Fitting a helical minibinder to a Bet v I/major latex protein

The binder covered a surface made of a helical stretch near the target's C-terminus and several neighboring loops, where hydrophobic side chains lay among charged ones. The target was a Bet v I/Major latex protein domain-containing protein from flowering plants (Mesangiospermae). All structures and binding changes here were computed from modelled interfaces, and none was measured.

Target sequence: MHGHITQDNLVAVPAAAVWEAYSGLQLGKLVDKLLPDVIGRVEVVEGDGGVGTLVKLTFPPGSPGSGYMIEKFIKNDDVARVKETELVEGGYRDLGFDFYRIRLEIIEKDSESSIIRSSVEYEIDDKLAELASHVNTKPLEIMAETIGKHLSEKKTAQTQ

The starting binder, 76 residues long: MRRSRRRSRSEEEEDEEDRREFRFLNKALEYLYQALLYAYVHGENGSPEFERLLDLHRKVNSELFRAIRKIMRRSQ

Structure prediction before any mutation:
Amino acid sequence: MHGHITQDNLVAVPAAAVWEAYSGLQLGKLVDKLLPDVIGRVEVVEGDGGVGTLVKLTFPPGSPGSGYMIEKFIKNDDVARVKETELVEGGYRDLGFDFYRIRLEIIEKDSESSIIRSSVEYEIDDKLAELASHVNTKPLEIMAETIGKHLSEKKTAQTQ
Amino acid sequence: MRRSRRRSRSEEEEDEEDRREFRFLNKALEYLYQALLYAYVHGENGSPEFERLLDLHRKVNSELFRAIRKIMRRSQ
């Protein structure tokens, strides 16, 4: 079974600023700072934020499986404002998933607002297809809302 | 030829029970995620209420993983 889910989040921040936060190694640093209790702690295993970079996300206590995942950056496109990562170890692979990819796209809505489009693509054996309902975008939505607010508050503070 | 590939009626009933448990726990987890999102949006992370939500999320996650493991074993 192959599946794909998407969620859009509207943020009151220009697309360039959102992309700066999402690109390369910056997203992992913000997650580590702002969301350790929900998403987890992020460390760089290898790379500089370009394609081939490996990062390790250690989940909060009580998470299923090995308690971590290792993701490989397969796209970081500054022109399209698209980041993609693919799961190589841990995480959903411990739960019977043979493939798991995240796509994050920053779309300009107007000069002062953006859409953060978060997508998850996955594969799981048909016998386990019901487990696909466990796949969700909620952590990515929390990340989008939290980072969007962080950037918006930073902008407001600068104009005062 | 043996019928080893076809599960017995009792095994099918146990599998459905495990899948029903998975569905309920997964739904509970979904609502807990919604509550956590609400807390982050409203700046309430770090409160005693938020810590209780995190604890409940962890416990539901643990039981969900147990249910997933049972389903995976039957599919081998």
């Amino acid at each position: 079974m192959h599946g794909h889910i998407t969620q859009d989040n509207l943020v009151a921040v220009p697309a360039a600023a959102v992309w700066e936060a999402y690109s390369g190694l910056q997203l992992g640093k913000l997650v580590d700072k702002l969301l350790p209790d929900v998403i987890g702690r992020v460390e760089v295993v290898e790379g500089d934020g370009g394609v081939g970079t490996l990062v390790k996300l250690t989940f909060p206590p009580g998470s299923p499986g090995s308690g971590y995942m290792i993701e490989k950056f397969i796209k970081n496109d500054d022109v399209a404002r698209v980041k993609e990562t693919e799961l190589v170890e841990g995480g959903y692979r411990d739960l019977g998933f043979d493939f798991y990819r995240i796509r994050l796209e920053i779309i300009e809505k107007d000069s002062e607002s953006s859409i953060i489009r978060s997508s998850v693509e996955y594969e799981i054996d048909d016998k386990l297809a019901e487990l696909a309902s466990h796949v969700n975008t909620k952590p990515l939505e929390i990340m989008a809302e939290t980072i969007g607010k962080h950037l918006s508050e930073k902008k407001t503070a600068q104009t005062q | 030829m043996r019928r080893s590939r076809r599960r017995s009626r009792s095994e099918e009933e146990e599998d459905e029970e495990d899948r029903r448990e998975f569905r309920f726990l997964n739904k509970a987890l979904e609502y807990l995620y919604q509550a956590l999102l609400y807390a982050y949006v409203h700046g309430e992370n770090g409160s005693p209420e938020f810590e209780r939500l995190l604890d409940l999320h962890r416990k539901v996650n643990s039981e969900l993983f147990r249910a997933i493991r049972k389903i995976m074993r039957r599919s081998q």

The binder's first helix ran along target residues 130 to 149, while its second lay against the loops and target L95. This design was the first reference, meaning the best so far, and each variant was built on and compared with the reference of the moment.

The first variant carried R19E. Binder R19 had formed a salt bridge with target E130 and a hydrogen bond to the backbone of target K127. The replacement was predicted to destabilize the complex greatly. No reliable pose emerged, perhaps because two negative charges now faced each other.

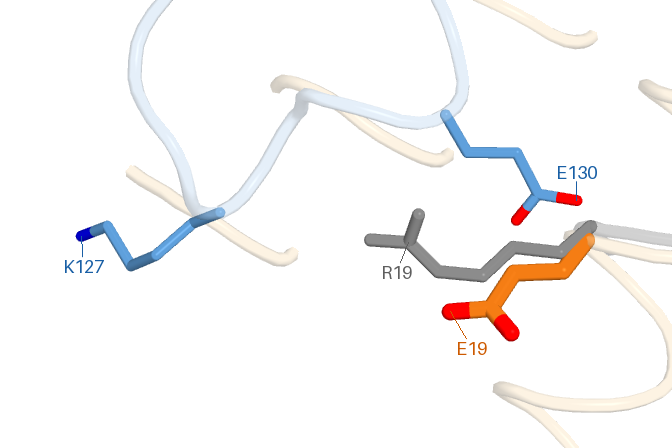
R19E laid onto the reference pose near target K127 and E130, with the old side chain gray, the new one orange and target residues blue. Throughout, dashed lines are the polar contacts of just the one model drawn; the description keeps to bonds found in a majority of the models.

Next came E30D, H42N and F65Y. Binder E30 had no consistent contact, H42 grazed target K149, and F65 rested on target P64, G65 and L95. Predicted stability was essentially unchanged. D30 gained a salt bridge to target K138, and Y65 kept the same partners, suggesting room for a hydroxyl. The reference stayed.

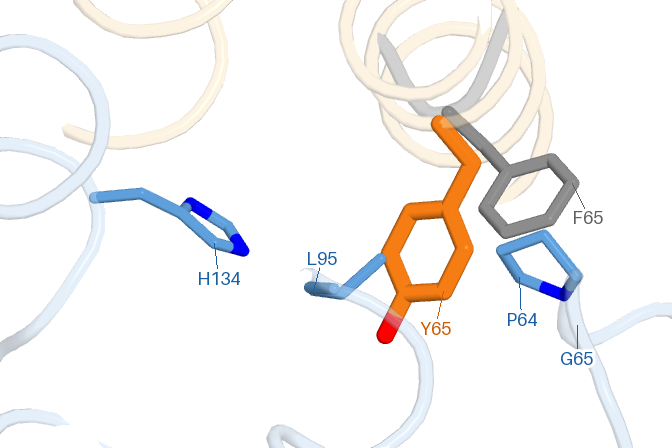
F65Y beside target P64, G65 and L95.

V41N and S75V were tried together. Binder V41 had leaned on target E145, its backbone hydrogen-bonded to target K149, while S75 touched target L128. The pair was predicted to destabilize the complex severely. V75 added target K127, but N41 scarcely reached E145 and lost the backbone bond. That loosening may have been responsible, though neither replacement was tested alone.

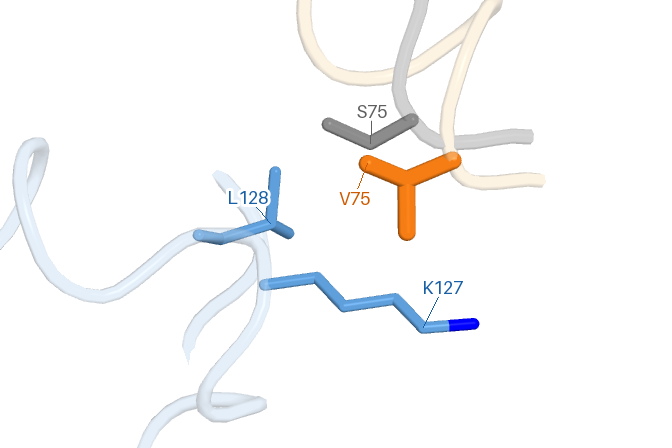
S75V beside target K127 and L128.

Another variant combined F22I and F50Y. Binder F22 had nestled against target E130, L131 and H134, whereas F50 only brushed target D37 and V38. The model predicted a large destabilization and could not place the binder with confidence. Losing the well-packed ring at 22 seemed the likelier cause.

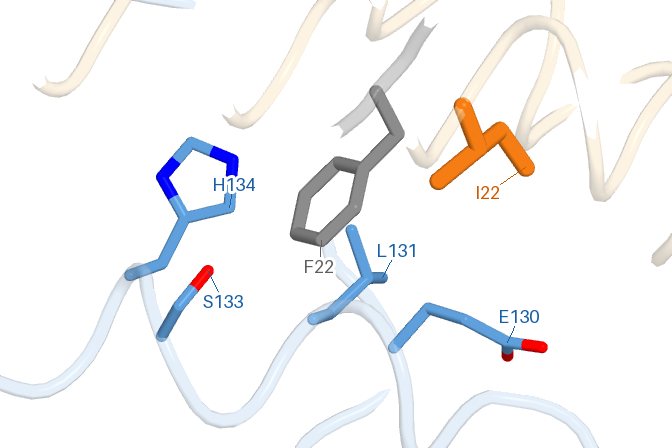
F22I among target E130, L131 and H134.

F22I then appeared with V41R, replacing the binder residues that met target H134 and E145, respectively. This too was predicted to destabilize the complex sharply, with no dependable pose. The shared F22I was suspect, but a long arginine near target K149 could also have contributed.

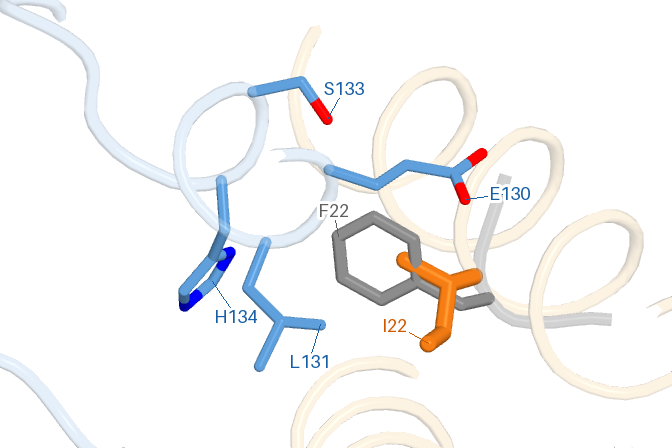
F22I laid onto the reference pose near target E130, L131 and H134.

V41H changed only the binder valine beside target E145 and K149. The complex was predicted to be destabilized. H41 hydrogen-bonded to E145, but the backbone bond to K149 disappeared and binder Y40 left target I142. A compact, nonpolar side chain probably seated this end of the helix better.

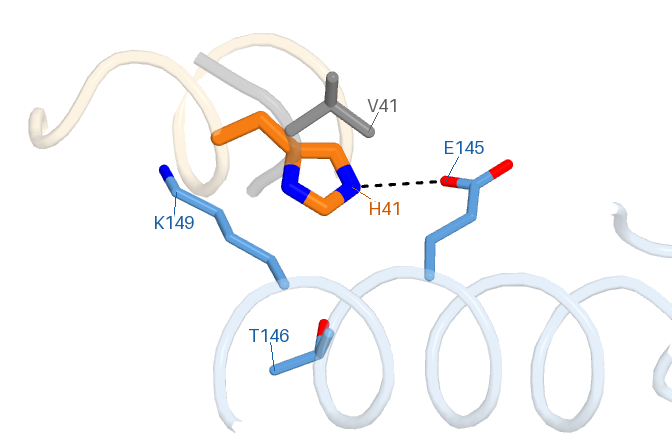
V41H near target E145, T146 and K149.

R23D replaced the binder's other arginine salt-bridged to target E130. Strong destabilization was predicted, and the pose became uncertain. As at position 19, an acid beside E130 probably turned attraction into repulsion.

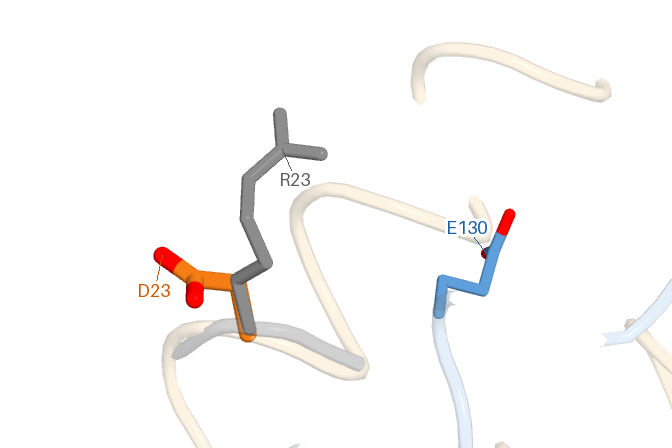
R23D beside target E130.

With F65I, the binder gave up the ring lying on target P64, G65 and L95. This was predicted to destabilize the complex greatly. I65 retained P64 and L95 but missed G65. Glycine leaves its backbone exposed, and a flat ring likely covered it better than a branched chain could.

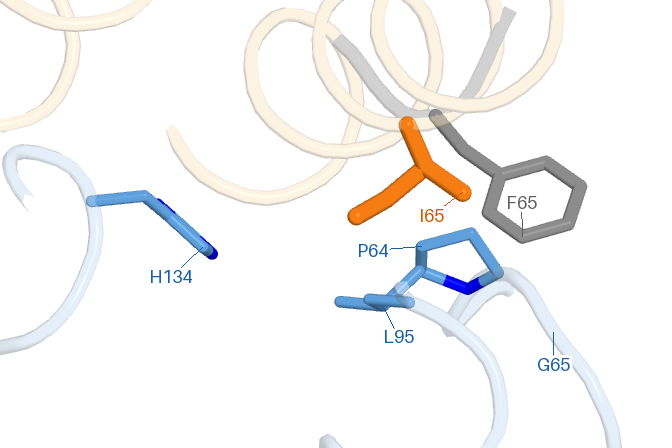
F65I beside target P64, G65 and L95.

R23Y, V41D and L54V altered binder residues that had touched target E130, E145 and D37, respectively. The prediction was a heavily destabilized complex without a trustworthy pose. Removing a salt bridge and putting an acid near E145 were both plausible causes.

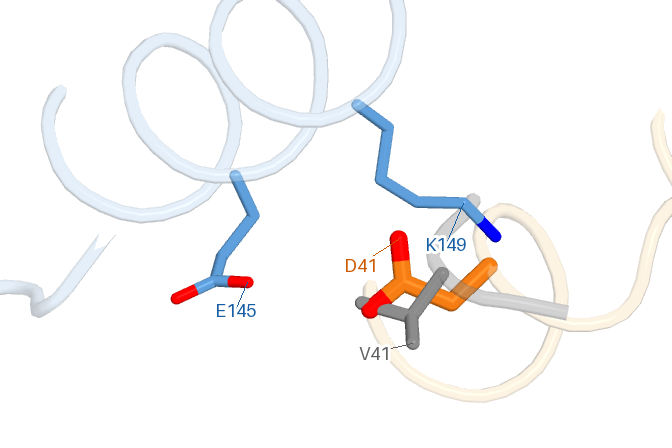
V41D laid onto the reference pose near target E145 and K149.

The next variant held Y33F, F50T and F65L. Binder Y33 had rested on target K138 and P139, F50 had skimmed target D37 and V38, and F65 had covered target P64, G65 and L95. Together they were predicted to destabilize the complex. The binder shifted, F33 and L65 made only glancing contacts, and binder F22 and N26 no longer packed against target H134. Losing the ring at 65 may again have mattered.

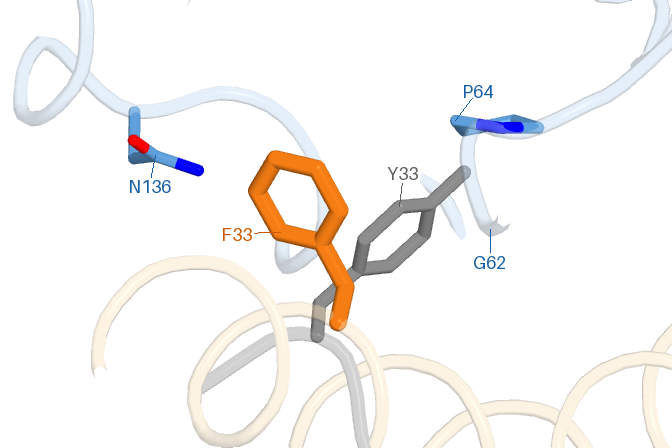
Y33F near target G62, P64 and N136, with the old binder laid onto the new pose.

R6K and N61D followed. Binder R6 sat in a loop without lasting target contact, and N61 touched target P64. The pair was predicted to stabilize the complex and became the reference. D61 still met P64, K6 remained free, and binder Q34 now reached target K138. These contacts did not clearly explain the gain.

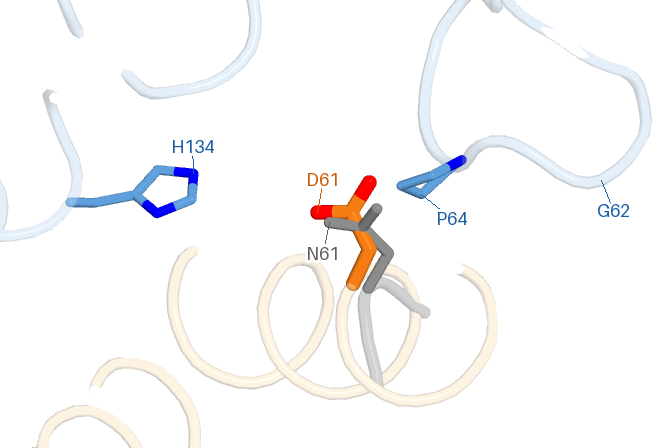
N61D near target G62, P64 and H134.

R19W replaced the binder arginine that engaged target K127 and E130. The model predicted no appreciable change in stability, so it was not kept. W19 spread over target L128, E130 and L131, and this packing may have offset the lost polar bonds. Position 19 apparently tolerated losing its positive charge much better than gaining a negative one.

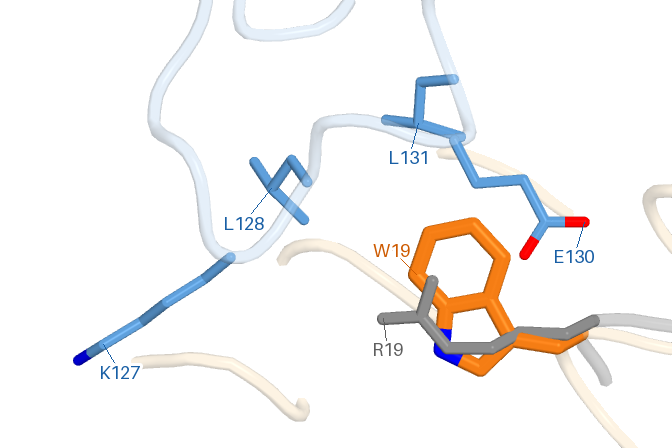
R19W near target K127, L128, E130 and L131.

L29F enlarged a binder residue that had just grazed target H134. It was predicted to stabilize the complex and was carried forward. F29 now lay against H134, the larger ring presumably closing a gap that leucine had left.

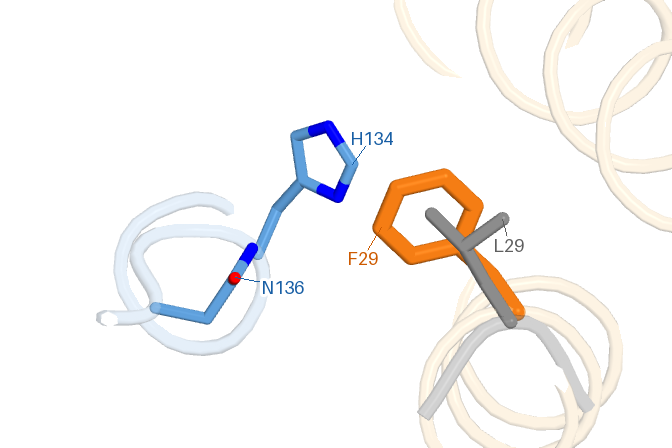
L29F near target H134 and N136.

F22E put an acid in place of the binder ring contacting target E130, L131 and H134. A large predicted destabilization followed. E22 hydrogen-bonded to H134, but binder R23 lost its salt bridge to E130, and R19 its bond to target K127. A charge was probably a poor substitute for the ring's broad nonpolar face, especially near E130.

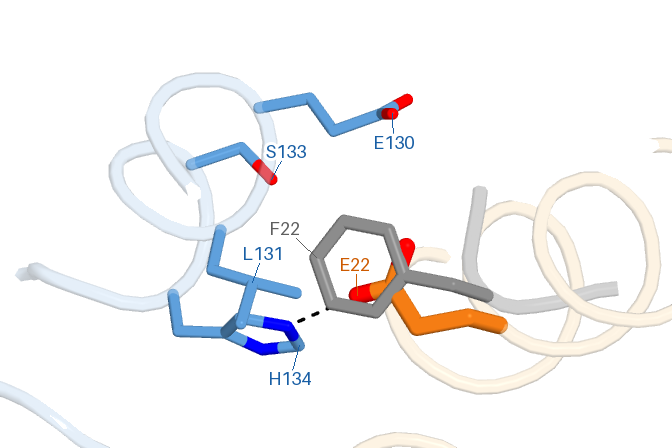
F22E among target E130, L131 and H134.

R58F, F65Y and M72V all changed the binder's second helix. R58 had touched target G62, F65 the patch of target P64, G65 and L95, and M72 target L95, G96 and L128. The trio was predicted to stabilize the complex and became the reference. F58 settled on target P60, Y65 kept its partners, and V72 made only light contact. Aromatic rings often pack well against proline, so F58 may have helped, but its effect was not isolated.

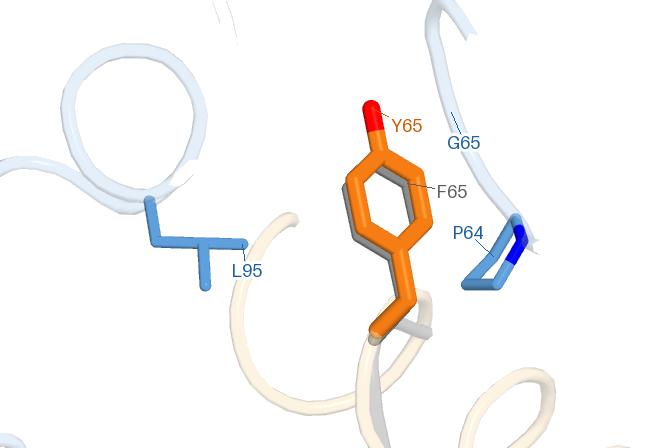
F65Y against target P64, G65 and L95.

Y33Q and Y40F replaced two binder tyrosines. Y33 had contacted target N136, K138, P139 and I142, and Y40 target L35, V38 and I142. Stability was predicted to stay about level, and the reference was retained. F40 kept its contacts, suggesting that the hydroxyl was dispensable, while Q33 exchanged some packing for a hydrogen bond to N136.

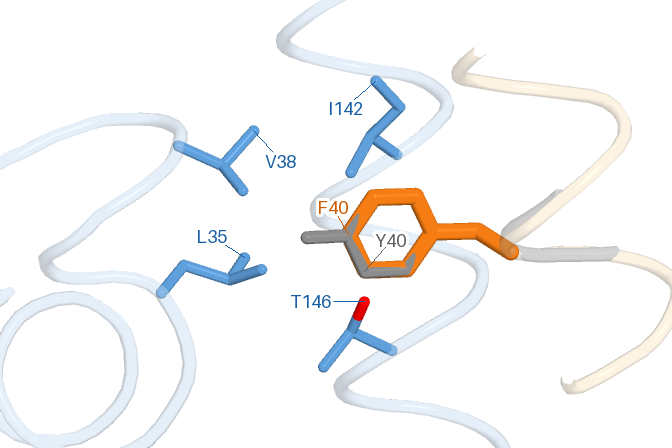
Y40F among target L35, V38 and I142.

F50G, L54I and I68Y came as a set. Binder F50 had brushed target V38, L54 had rested on target D37 and V38, and I68 on target L95, L131 and H134. The set was predicted to destabilize the complex. Y68 added a hydrogen bond to the L95 backbone, but I54 hardly reached D37 and G50 had no steady contact. Thinner packing or glycine's tendency to weaken helices could have been responsible.

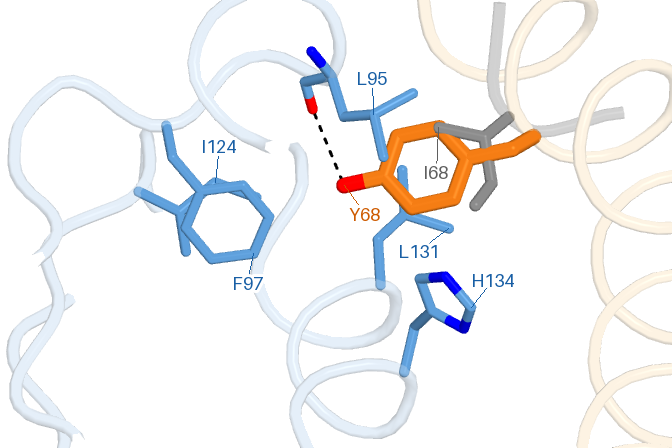
I68Y near target L95, L131 and H134.

R69M replaced a binder arginine hydrogen-bonded to the backbone of target D94. Destabilization was predicted. M69 only skimmed target D94 and L95, and the distant backbone bonds from binder Y40 and V41 to target K149 vanished. Methionine's side chain cannot donate a hydrogen bond, so the second helix probably lost an anchor.

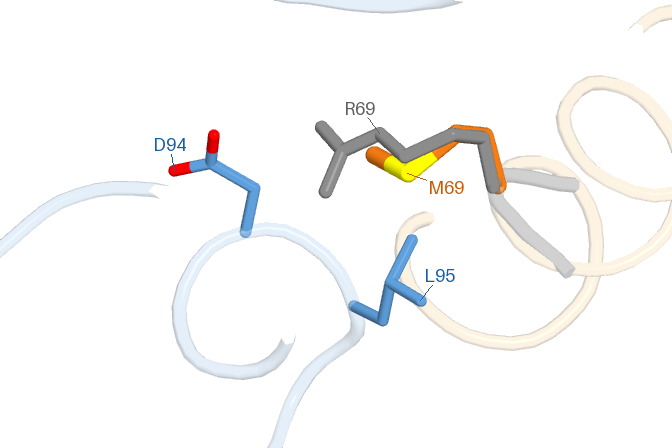
R69M beside target D94 and L95.

The best design overall carried R6K, L29F, R58F, N61D, F65Y and M72V. It was predicted to form a much more stable complex than the starting binder, with a confidently modelled interface.

Final sequence: MRRSRKRSRSEEEEDEEDRREFRFLNKAFEYLYQALLYAYVHGENGSPEFERLLDLHFKVDSELYRAIRKIVRRSQ

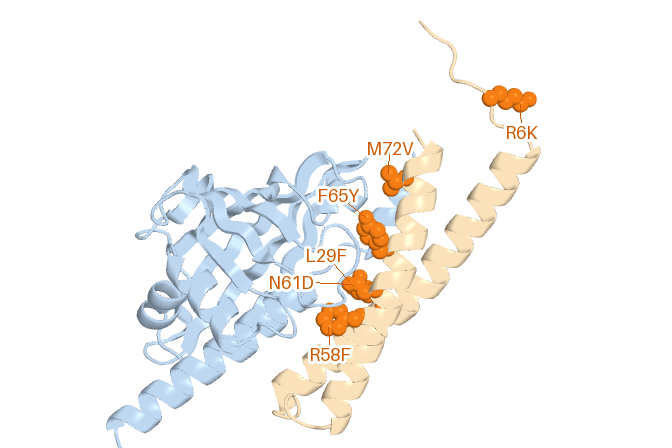
The final complex, with the target pale blue, the binder pale orange and side chains that differ from the start as orange spheres.

For this target, the predictions favored aromatic rings at binder positions 22 and 29 around target H134, and phenylalanine or tyrosine at 65 over target P64, G65 and L95. They favored arginine at 23 for target E130, arginine or tryptophan at 19, arginine at 69 for the target D94 backbone, and compact valine at 41 beside target E145. Either phenylalanine or tyrosine appeared to suit position 40, against target L35, V38 and I142. F58 and D61 belonged to the best design, though their individual worth remained unknown.

The predictions argued against acids at binder positions 19, 22 and 23 near target E130, aliphatic replacements for the rings at 22 and 65, and polar or bulky residues at 41. A new hydrogen bond generally did not make up for disturbed packing.